# Shaping a minibinder for an SGNH domain-containing protein

The binder covers a surface made of the target's N-terminal strand, its C-terminal helix and some neighboring loops and helical turns. The target is an SGNH domain-containing protein from Roseovarius gahaiensis, possibly one domain of it.

Target sequence: MLVYPNPEAGWNVPKVLQHMIAYDGANPDDLLLTTSYDVFQARNSSAMSYLDQIAGPGIYRAYPHKALCNTLVPGRCVNAVPGKVLYYDDDHLSNTGAEFIAPQLLEAVAKALRD

The starting minibinder has 84 residues, with a short strand and three helices facing the target.

Starting sequence: GDSLFIIFAKFRPDPYLYDEFLRAFRRLKRAVRRNPSIVDALLNAFSSYSSSSSSSVSEDDRELIRRFVRALQRLLARMYRRRR

Here is the predicted structure of the unmutated complex.
Amino acid sequence: MLVYPNPEAGWNVPKVLQHMIAYDGANPDDLLLTTSYDVFQARNSSAMSYLDQIAGPGIYRAYPHKALCNTLVPGRCVNAVPGKVLYYDDDHLSNTGAEFIAPQLLEAVAKALRD
Amino acid sequence: GDSLFIIFAKFRPDPYLYDEFLRAFRRLKRAVRRNPSIVDALLNAFSSYSSSSSSSVSEDDRELIRRFVRALQRLLARMYRRRR
């Protein structure tokens, strides 16, 4: 199974959220923090193209970025949504972030289970 | 031999969590061979809408699903980005 790249946040997500609440007057119940989908695509295009070339029987593809990018917010990748902080620093998914992306692997897992 | 090999782009998985995940996958796959409905139960475990539980899936099989889901989530939360 090939697991395609996740976006990096590029900033300390919990710190940015705390700053938004404390200094920018953001509503903690309505917090939304995003990054550019175009930047994600540009930074990851070569890795994704490399994975696209791997073919054969028993090759299953998972796209965890589809839970985060260009779906909830067109043109954006989410770092946090109301009630969920998806990164614990500038790069690593939190436990909540891992739960958020896990369903995107299920189609590939289902094919591997049935094979 | 029901081997699964997983390649994470730009990430290195924690080796202990990767091995735990593969063991959970193999146990689940053996159960699926005896009862294919377990795959549908797995897919429903992630649904925001809870469908009626299938009566064809035992509590032992539901425990295998839960262990697999937990192992997957732990693995995804403990990955280290490769440089480039």

Every structure and binding effect described here comes from computation, not experiment. Mutations are always in the binder, and each mutant is compared with the parent, the best design so far.

## L72A and R81E

What do L72A and R81E do together? The mutant comes out far behind in the prediction, with no reliable placement on the target. In the parent, Leu72 in the third helix only grazes the target, while loop residue Arg81 forms salt bridges with the target's Glu8 and Asp91 and hydrogen-bonds to its Asn6 backbone. Glutamate would probably be repelled there, although L72A may also contribute.

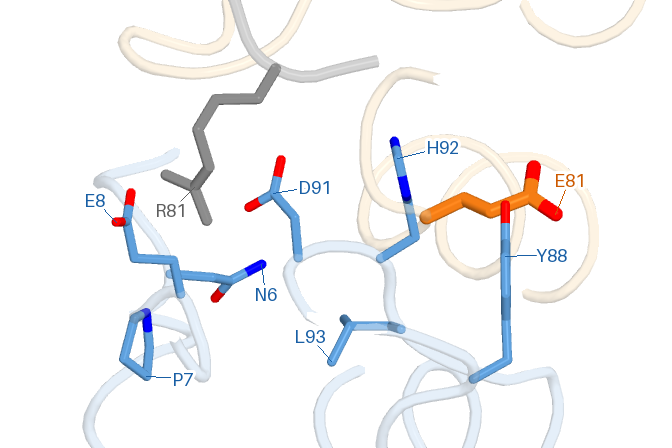
R81E laid onto the parent's pose, with the old side chain gray, the new one orange and target residues, including Asn6, Glu8 and Asp91, blue. Here and below, any dashes link polar atoms that lie close in one sampled model; the discussion ignores those that don't recur across predictions.

## K10S and K29V

How does K10S fare alongside K29V? The predicted effect is strongly negative, and the binding arrangement becomes uncertain. The parent's Lys10, in a loop, hydrogen-bonds to the target's Asn44 and Arg43 backbone. Lys29, in the first helix, bonds to the backbone of target Ala112 and Asp115. Serine probably lacks the reach for such bonds, and valine's side chain cannot make them.

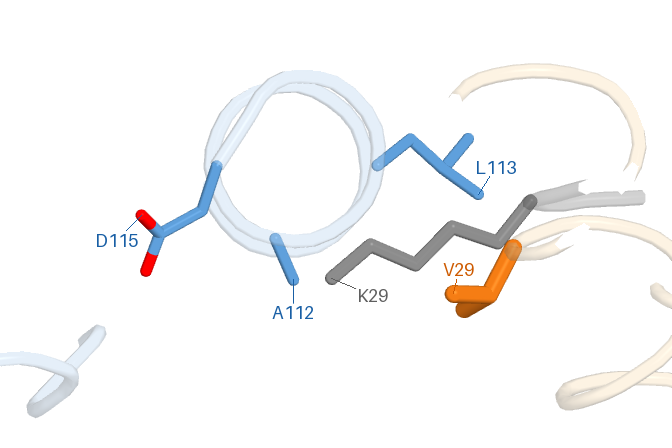
K29V laid onto the parent's pose, beside target Ala112, Leu113 and Asp115.

## L4S and F46V

What happens with L4S and F46V? The prediction is essentially unchanged, and the parent stays. Serine gives up Leu4's faint contacts with target Met1 and Ala112. In the loop after the second helix, Val46 loses target Ala102 but still meets Pro103 and Leu106, suggesting that a smaller nonpolar group suffices.

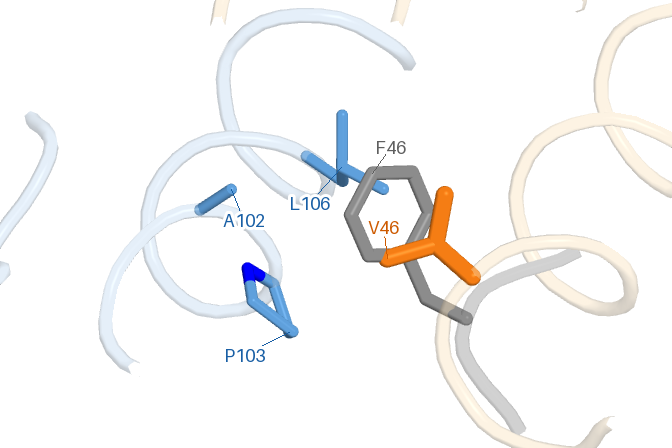
F46V with target Ala102, Pro103 and Leu106.

## Q73I and Y80E

Where do Q73I and Y80E leave the design? It comes out ahead in the prediction and becomes the parent. In the third helix, Gln73 rests against target Glu99, and isoleucine adds nonpolar contact with Ala98. In the following loop, Tyr80 only brushes target His92, whereas glutamate sits against it and forms a hydrogen bond. Either change could explain the gain.

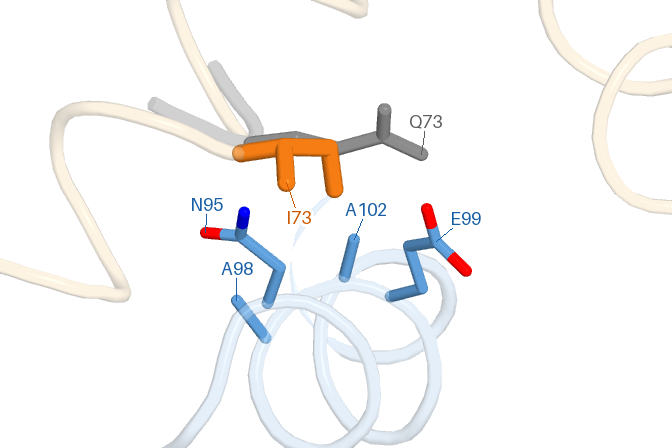
Q73I with target Asn95, Ala98, Glu99 and Ala102.

## L43W and E80M

What follows from L43W with E80M? The predicted effect is negative. In the second helix, Trp43 keeps target Leu106 but trades Ala110 for Glu107. Met80 loses the hydrogen bond to target His92, and the binder's Arg81 loses its bond to the Asn6 backbone. Weaker polar anchoring is a plausible cause, though the bulky tryptophan may share the blame.

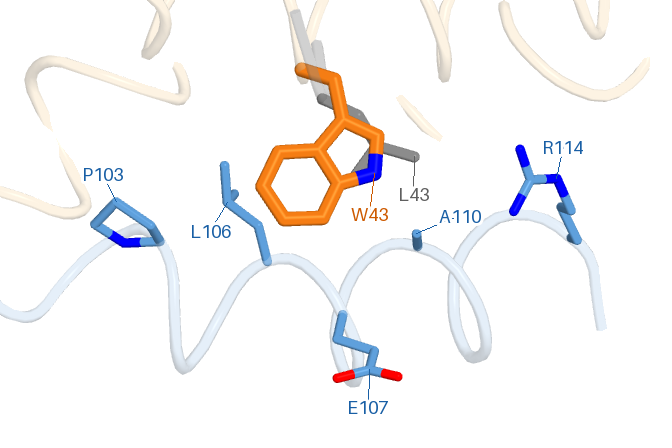
L43W with target Pro103, Leu106, Glu107, Ala110 and Arg114.

## L42W and I73N

How do L42W and I73N compare with the parent? This mutant falls far behind in the prediction. Trp42, in the second helix, extends beyond target Leu106 to Val109 and Leu113, but its neighbor Leu43 loses Leu106. Asn73 gives up target Ala98. Crowding or the polar replacement at 73 may be responsible, and the extra contacts do not compensate.

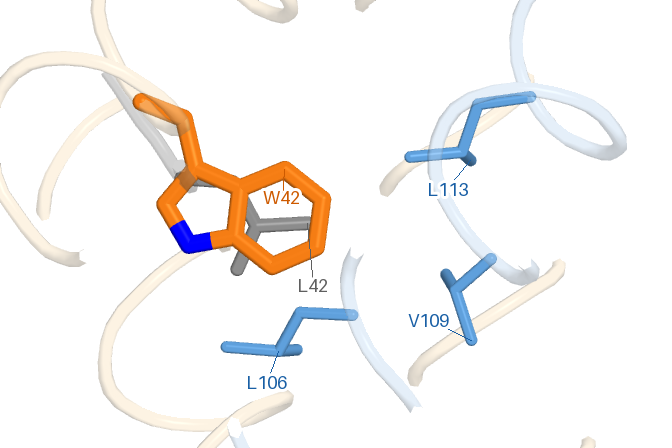
L42W with target Leu106, Val109 and Leu113.

## F11M and F68Q

What is the result of F11M plus F68Q? The predicted effect is large and negative, leaving no dependable model of the complex. The parent's loop residue Phe11 lies against target Asn6, and Phe68 in the third helix covers Val109. Polar glutamine seems a poor partner for valine, but both rings disappear at once, so the cause stays open.

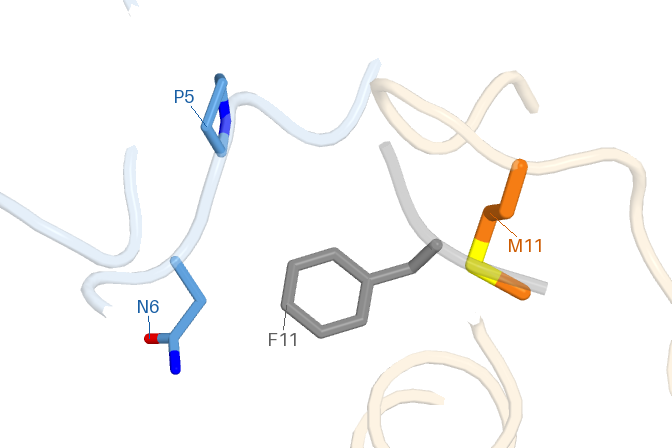
F11M with target Pro5 and Asn6.

## I7Q and I73A

What do I7Q and I73A bring? The mutant comes out behind in the prediction. Gln7 preserves the strand's backbone hydrogen bonds to target Met1 and Val3 but loses contact with Leu2. Ala73 hardly reaches target Ala98 and Glu99. Reduced side-chain packing at either site could account for the decline.

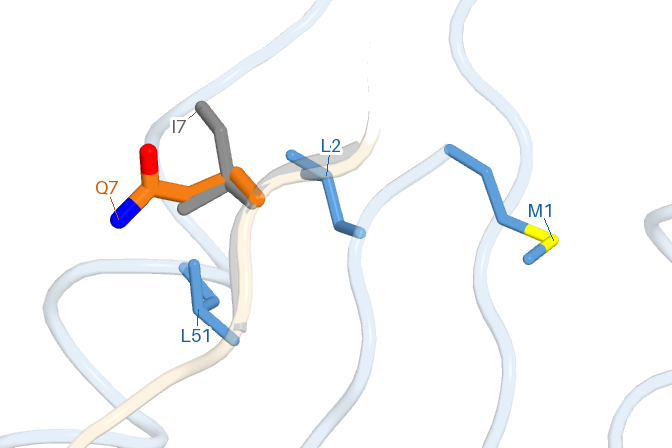
I7Q with target Met1, Leu2 and Leu51.

## I6V

What does I6V do alone? Its predicted effect is positive, and Val6 is carried forward. This strand position lies against target Met1 both before and after. Valine is one carbon smaller and also suits strands, but the contacts do not explain the gain.

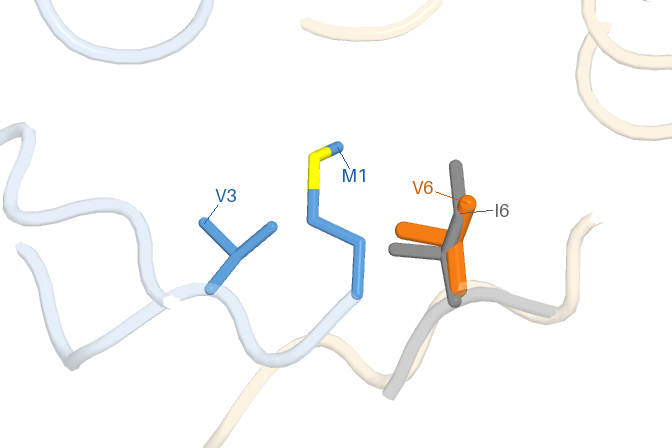
I6V with target Met1 and Val3.

## L28V

How does the design respond to L28V? The mutant is level with the parent in the prediction and is not kept. Valine in the first helix still touches target Leu113, so either nonpolar residue seems adequate. The binder's Leu72 gains contacts with Leu105 and Leu106, without evident benefit.

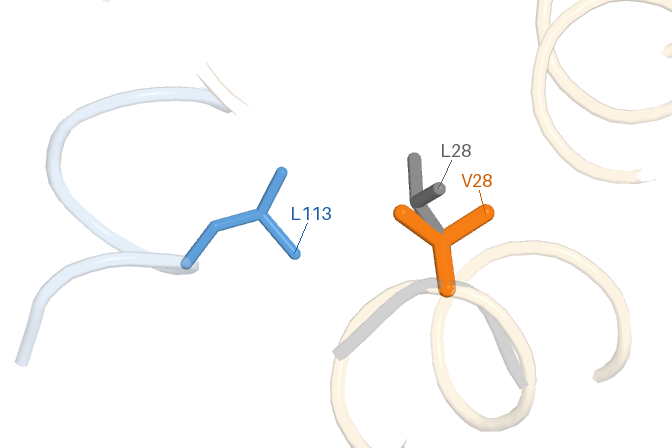
L28V with target Leu113.

## L4E

What about L4E? The predicted effect is negative. Glutamate, just before the strand, loses the light contacts with target Met1 and Ala112. Serine loses them too without a net penalty, albeit alongside F46V, so the negative charge is the likelier problem.

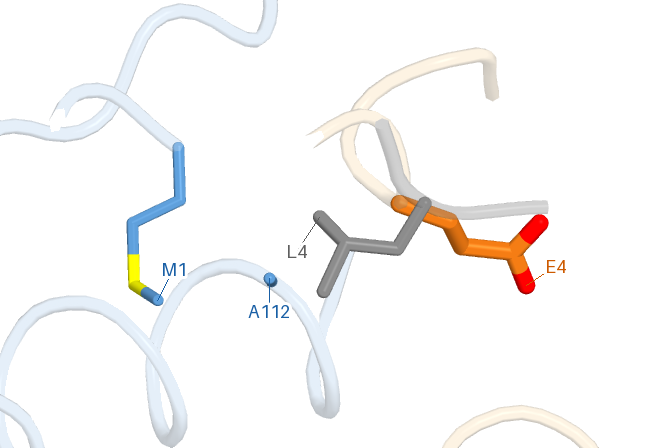
L4E with target Met1 and Ala112.

## F5I and K10W

How does F5I combine with K10W? The pair comes out behind in the prediction. Ile5 keeps the strand's backbone bond to target Met1. Trp10 settles against target Pro5 and Ala47 but forfeits lysine's hydrogen bonds to Arg43 and Asn44. As with serine here, those bonds are a reasonable suspect, though neither mutation is tested alone.

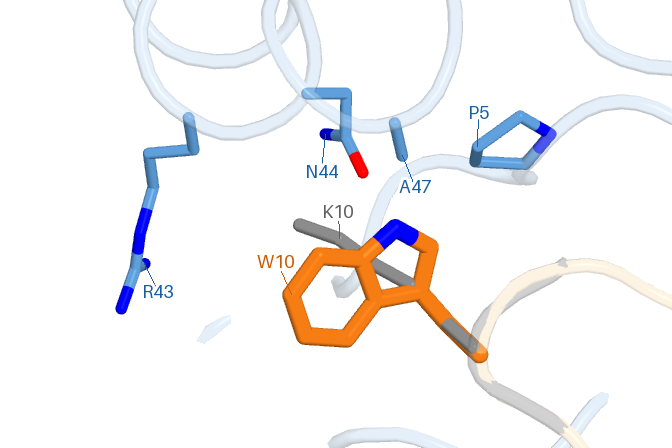
K10W with target Pro5, Arg43, Asn44 and Ala47.

## L43F and F68D

What comes of L43F with F68D? The mutant lands far behind in the prediction and cannot be placed with confidence. Phenylalanine enlarges a side chain that meets target Leu106 and Ala110, while aspartate puts a charge where Phe68 covers Val109. Both polar replacements at 68 accompany steep losses, suggesting a need for nonpolar cover, although each comes with a second mutation.

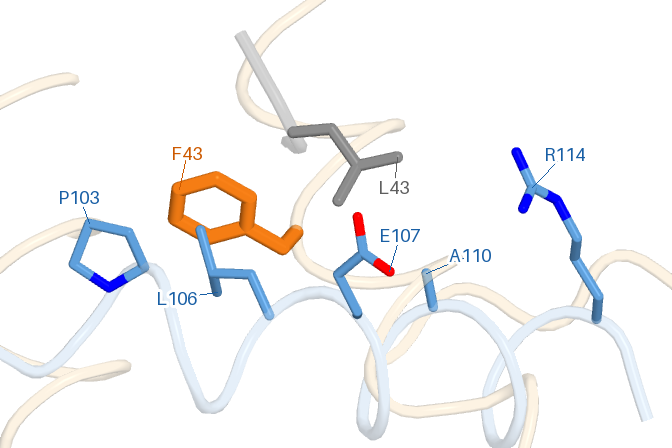
L43F laid onto the parent's pose, near target Leu106, Glu107 and Ala110.

## L42F

What difference does L42F make? The predicted effect is neutral, so the parent stands. Like tryptophan, phenylalanine reaches target Val109 and Leu113 as well as Leu106. The binder's Val39 meanwhile loses Leu113, so the ring may mostly redistribute the packing.

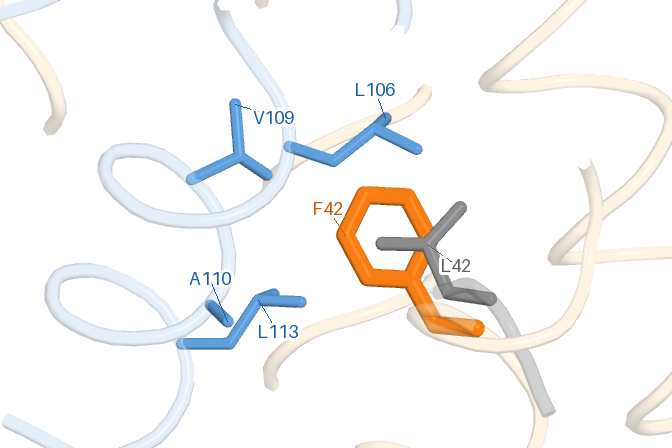
L42F with target Leu106, Val109, Ala110 and Leu113.

## I7H and V39I

How do I7H and V39I perform? The mutant comes out ahead in the prediction and becomes the parent. His7 keeps the backbone bonds and, unlike glutamine, the contact with target Leu2. Ile39, in the second helix, meets target Ala110, Leu113 and Arg114 just as valine does, while the binder's Asp40 loses its salt bridge to Arg114. A snugger fit is possible, but the contacts neither explain the gain nor assign it to one mutation.

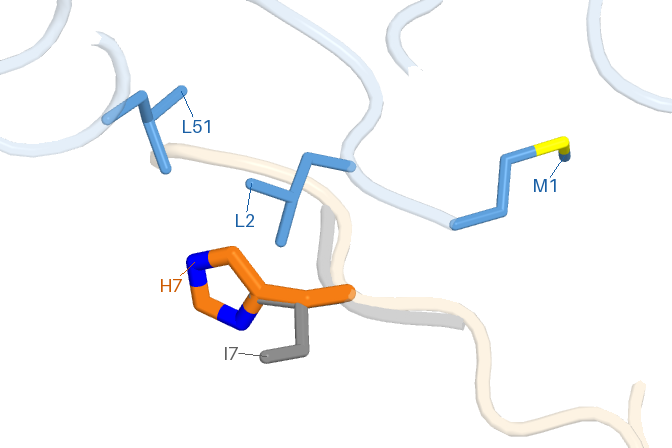
I7H with target Met1, Leu2 and Leu51.

## A24V

What is the effect of A24V? The prediction hardly moves, and Ala24 stays. Neither residue at this first-helix position makes lasting contact with the target. The neighboring Phe25 loses target Val109 at no apparent cost.

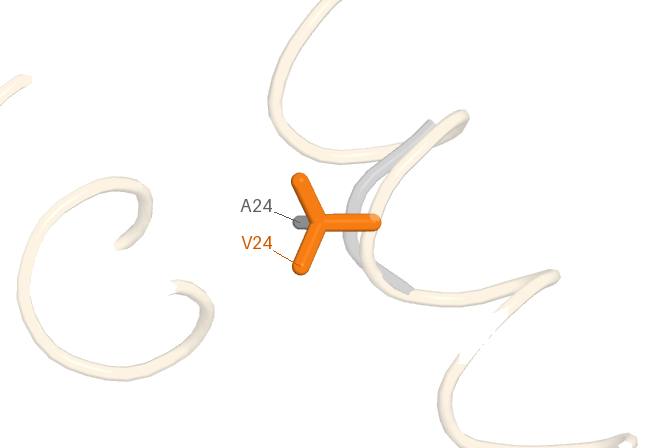
A24V, with no target residue close enough to be drawn.

## F5P and L42A

What do F5P and L42A amount to? The mutant ties with the parent in the prediction and is not adopted. Pro5 retains the backbone bond to target Met1, presumably through its carbonyl. Ala42 only skims target Leu106, while the binder's Leu4 gains contacts with Met1, Tyr60 and Ala112. Neither large side chain seems essential, though those gains could mask a loss.

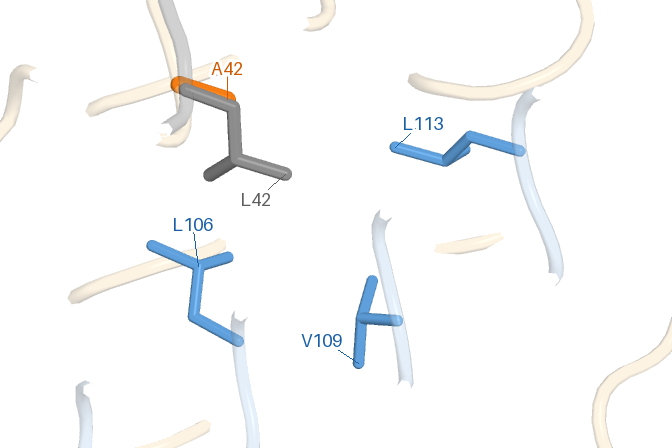
L42A with target Leu106, Val109 and Leu113.

## The resulting design

The best design carries I6V, I7H, V39I, Q73I and Y80E. It comes out far ahead of the start in the prediction, with a confidently modelled interface.

Final sequence: GDSLFVHFAKFRPDPYLYDEFLRAFRRLKRAVRRNPSIIDALLNAFSSYSSSSSSSVSEDDRELIRRFVRALIRLLARMERRRR

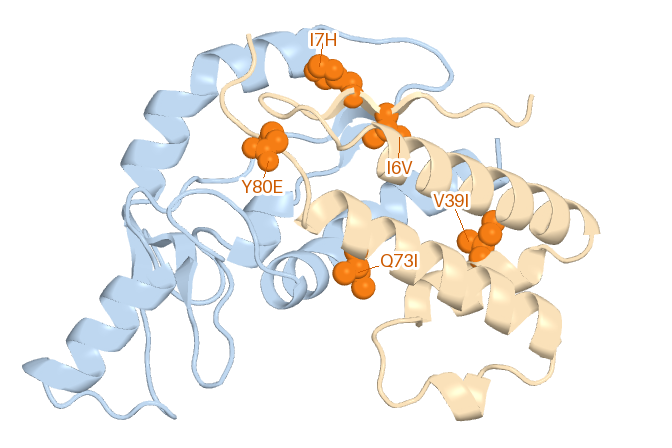
The final complex, with the target pale blue, the binder pale orange and side chains that differ from the start as orange spheres.

## What this target wants

The predictions favor a binder strand whose positions 5, 7 and 9 bond to the backbone of target Met1 and Val3. Valine is preferred to isoleucine at 6, and position 7 appears to need a side chain that touches target Leu2.

Along the target's C-terminal helix, they favor nonpolar cover from the binder's Phe25, Leu28, Val32, Ile39, Leu43, Phe46, Phe68, Ile73 and Leu76. Positions 28, 42 and 46 seem tolerant of smaller residues, and extra bulk at 42 brings no predicted gain.

Around this core, the favored designs keep polar anchors: Lys10 to target Arg43 and Asn44, Lys29 to the backbone at the target's C-terminus, Glu80 to His92, and Arg81 beside the acidic Glu8 and Asp91.

The predictions argue against glutamate at 4. More tentatively, because these mutations come in pairs, they disfavor removing the anchors, reversing the charge at 81, polar residues at 68, aromatic rings at 43, and alanine or asparagine at 73.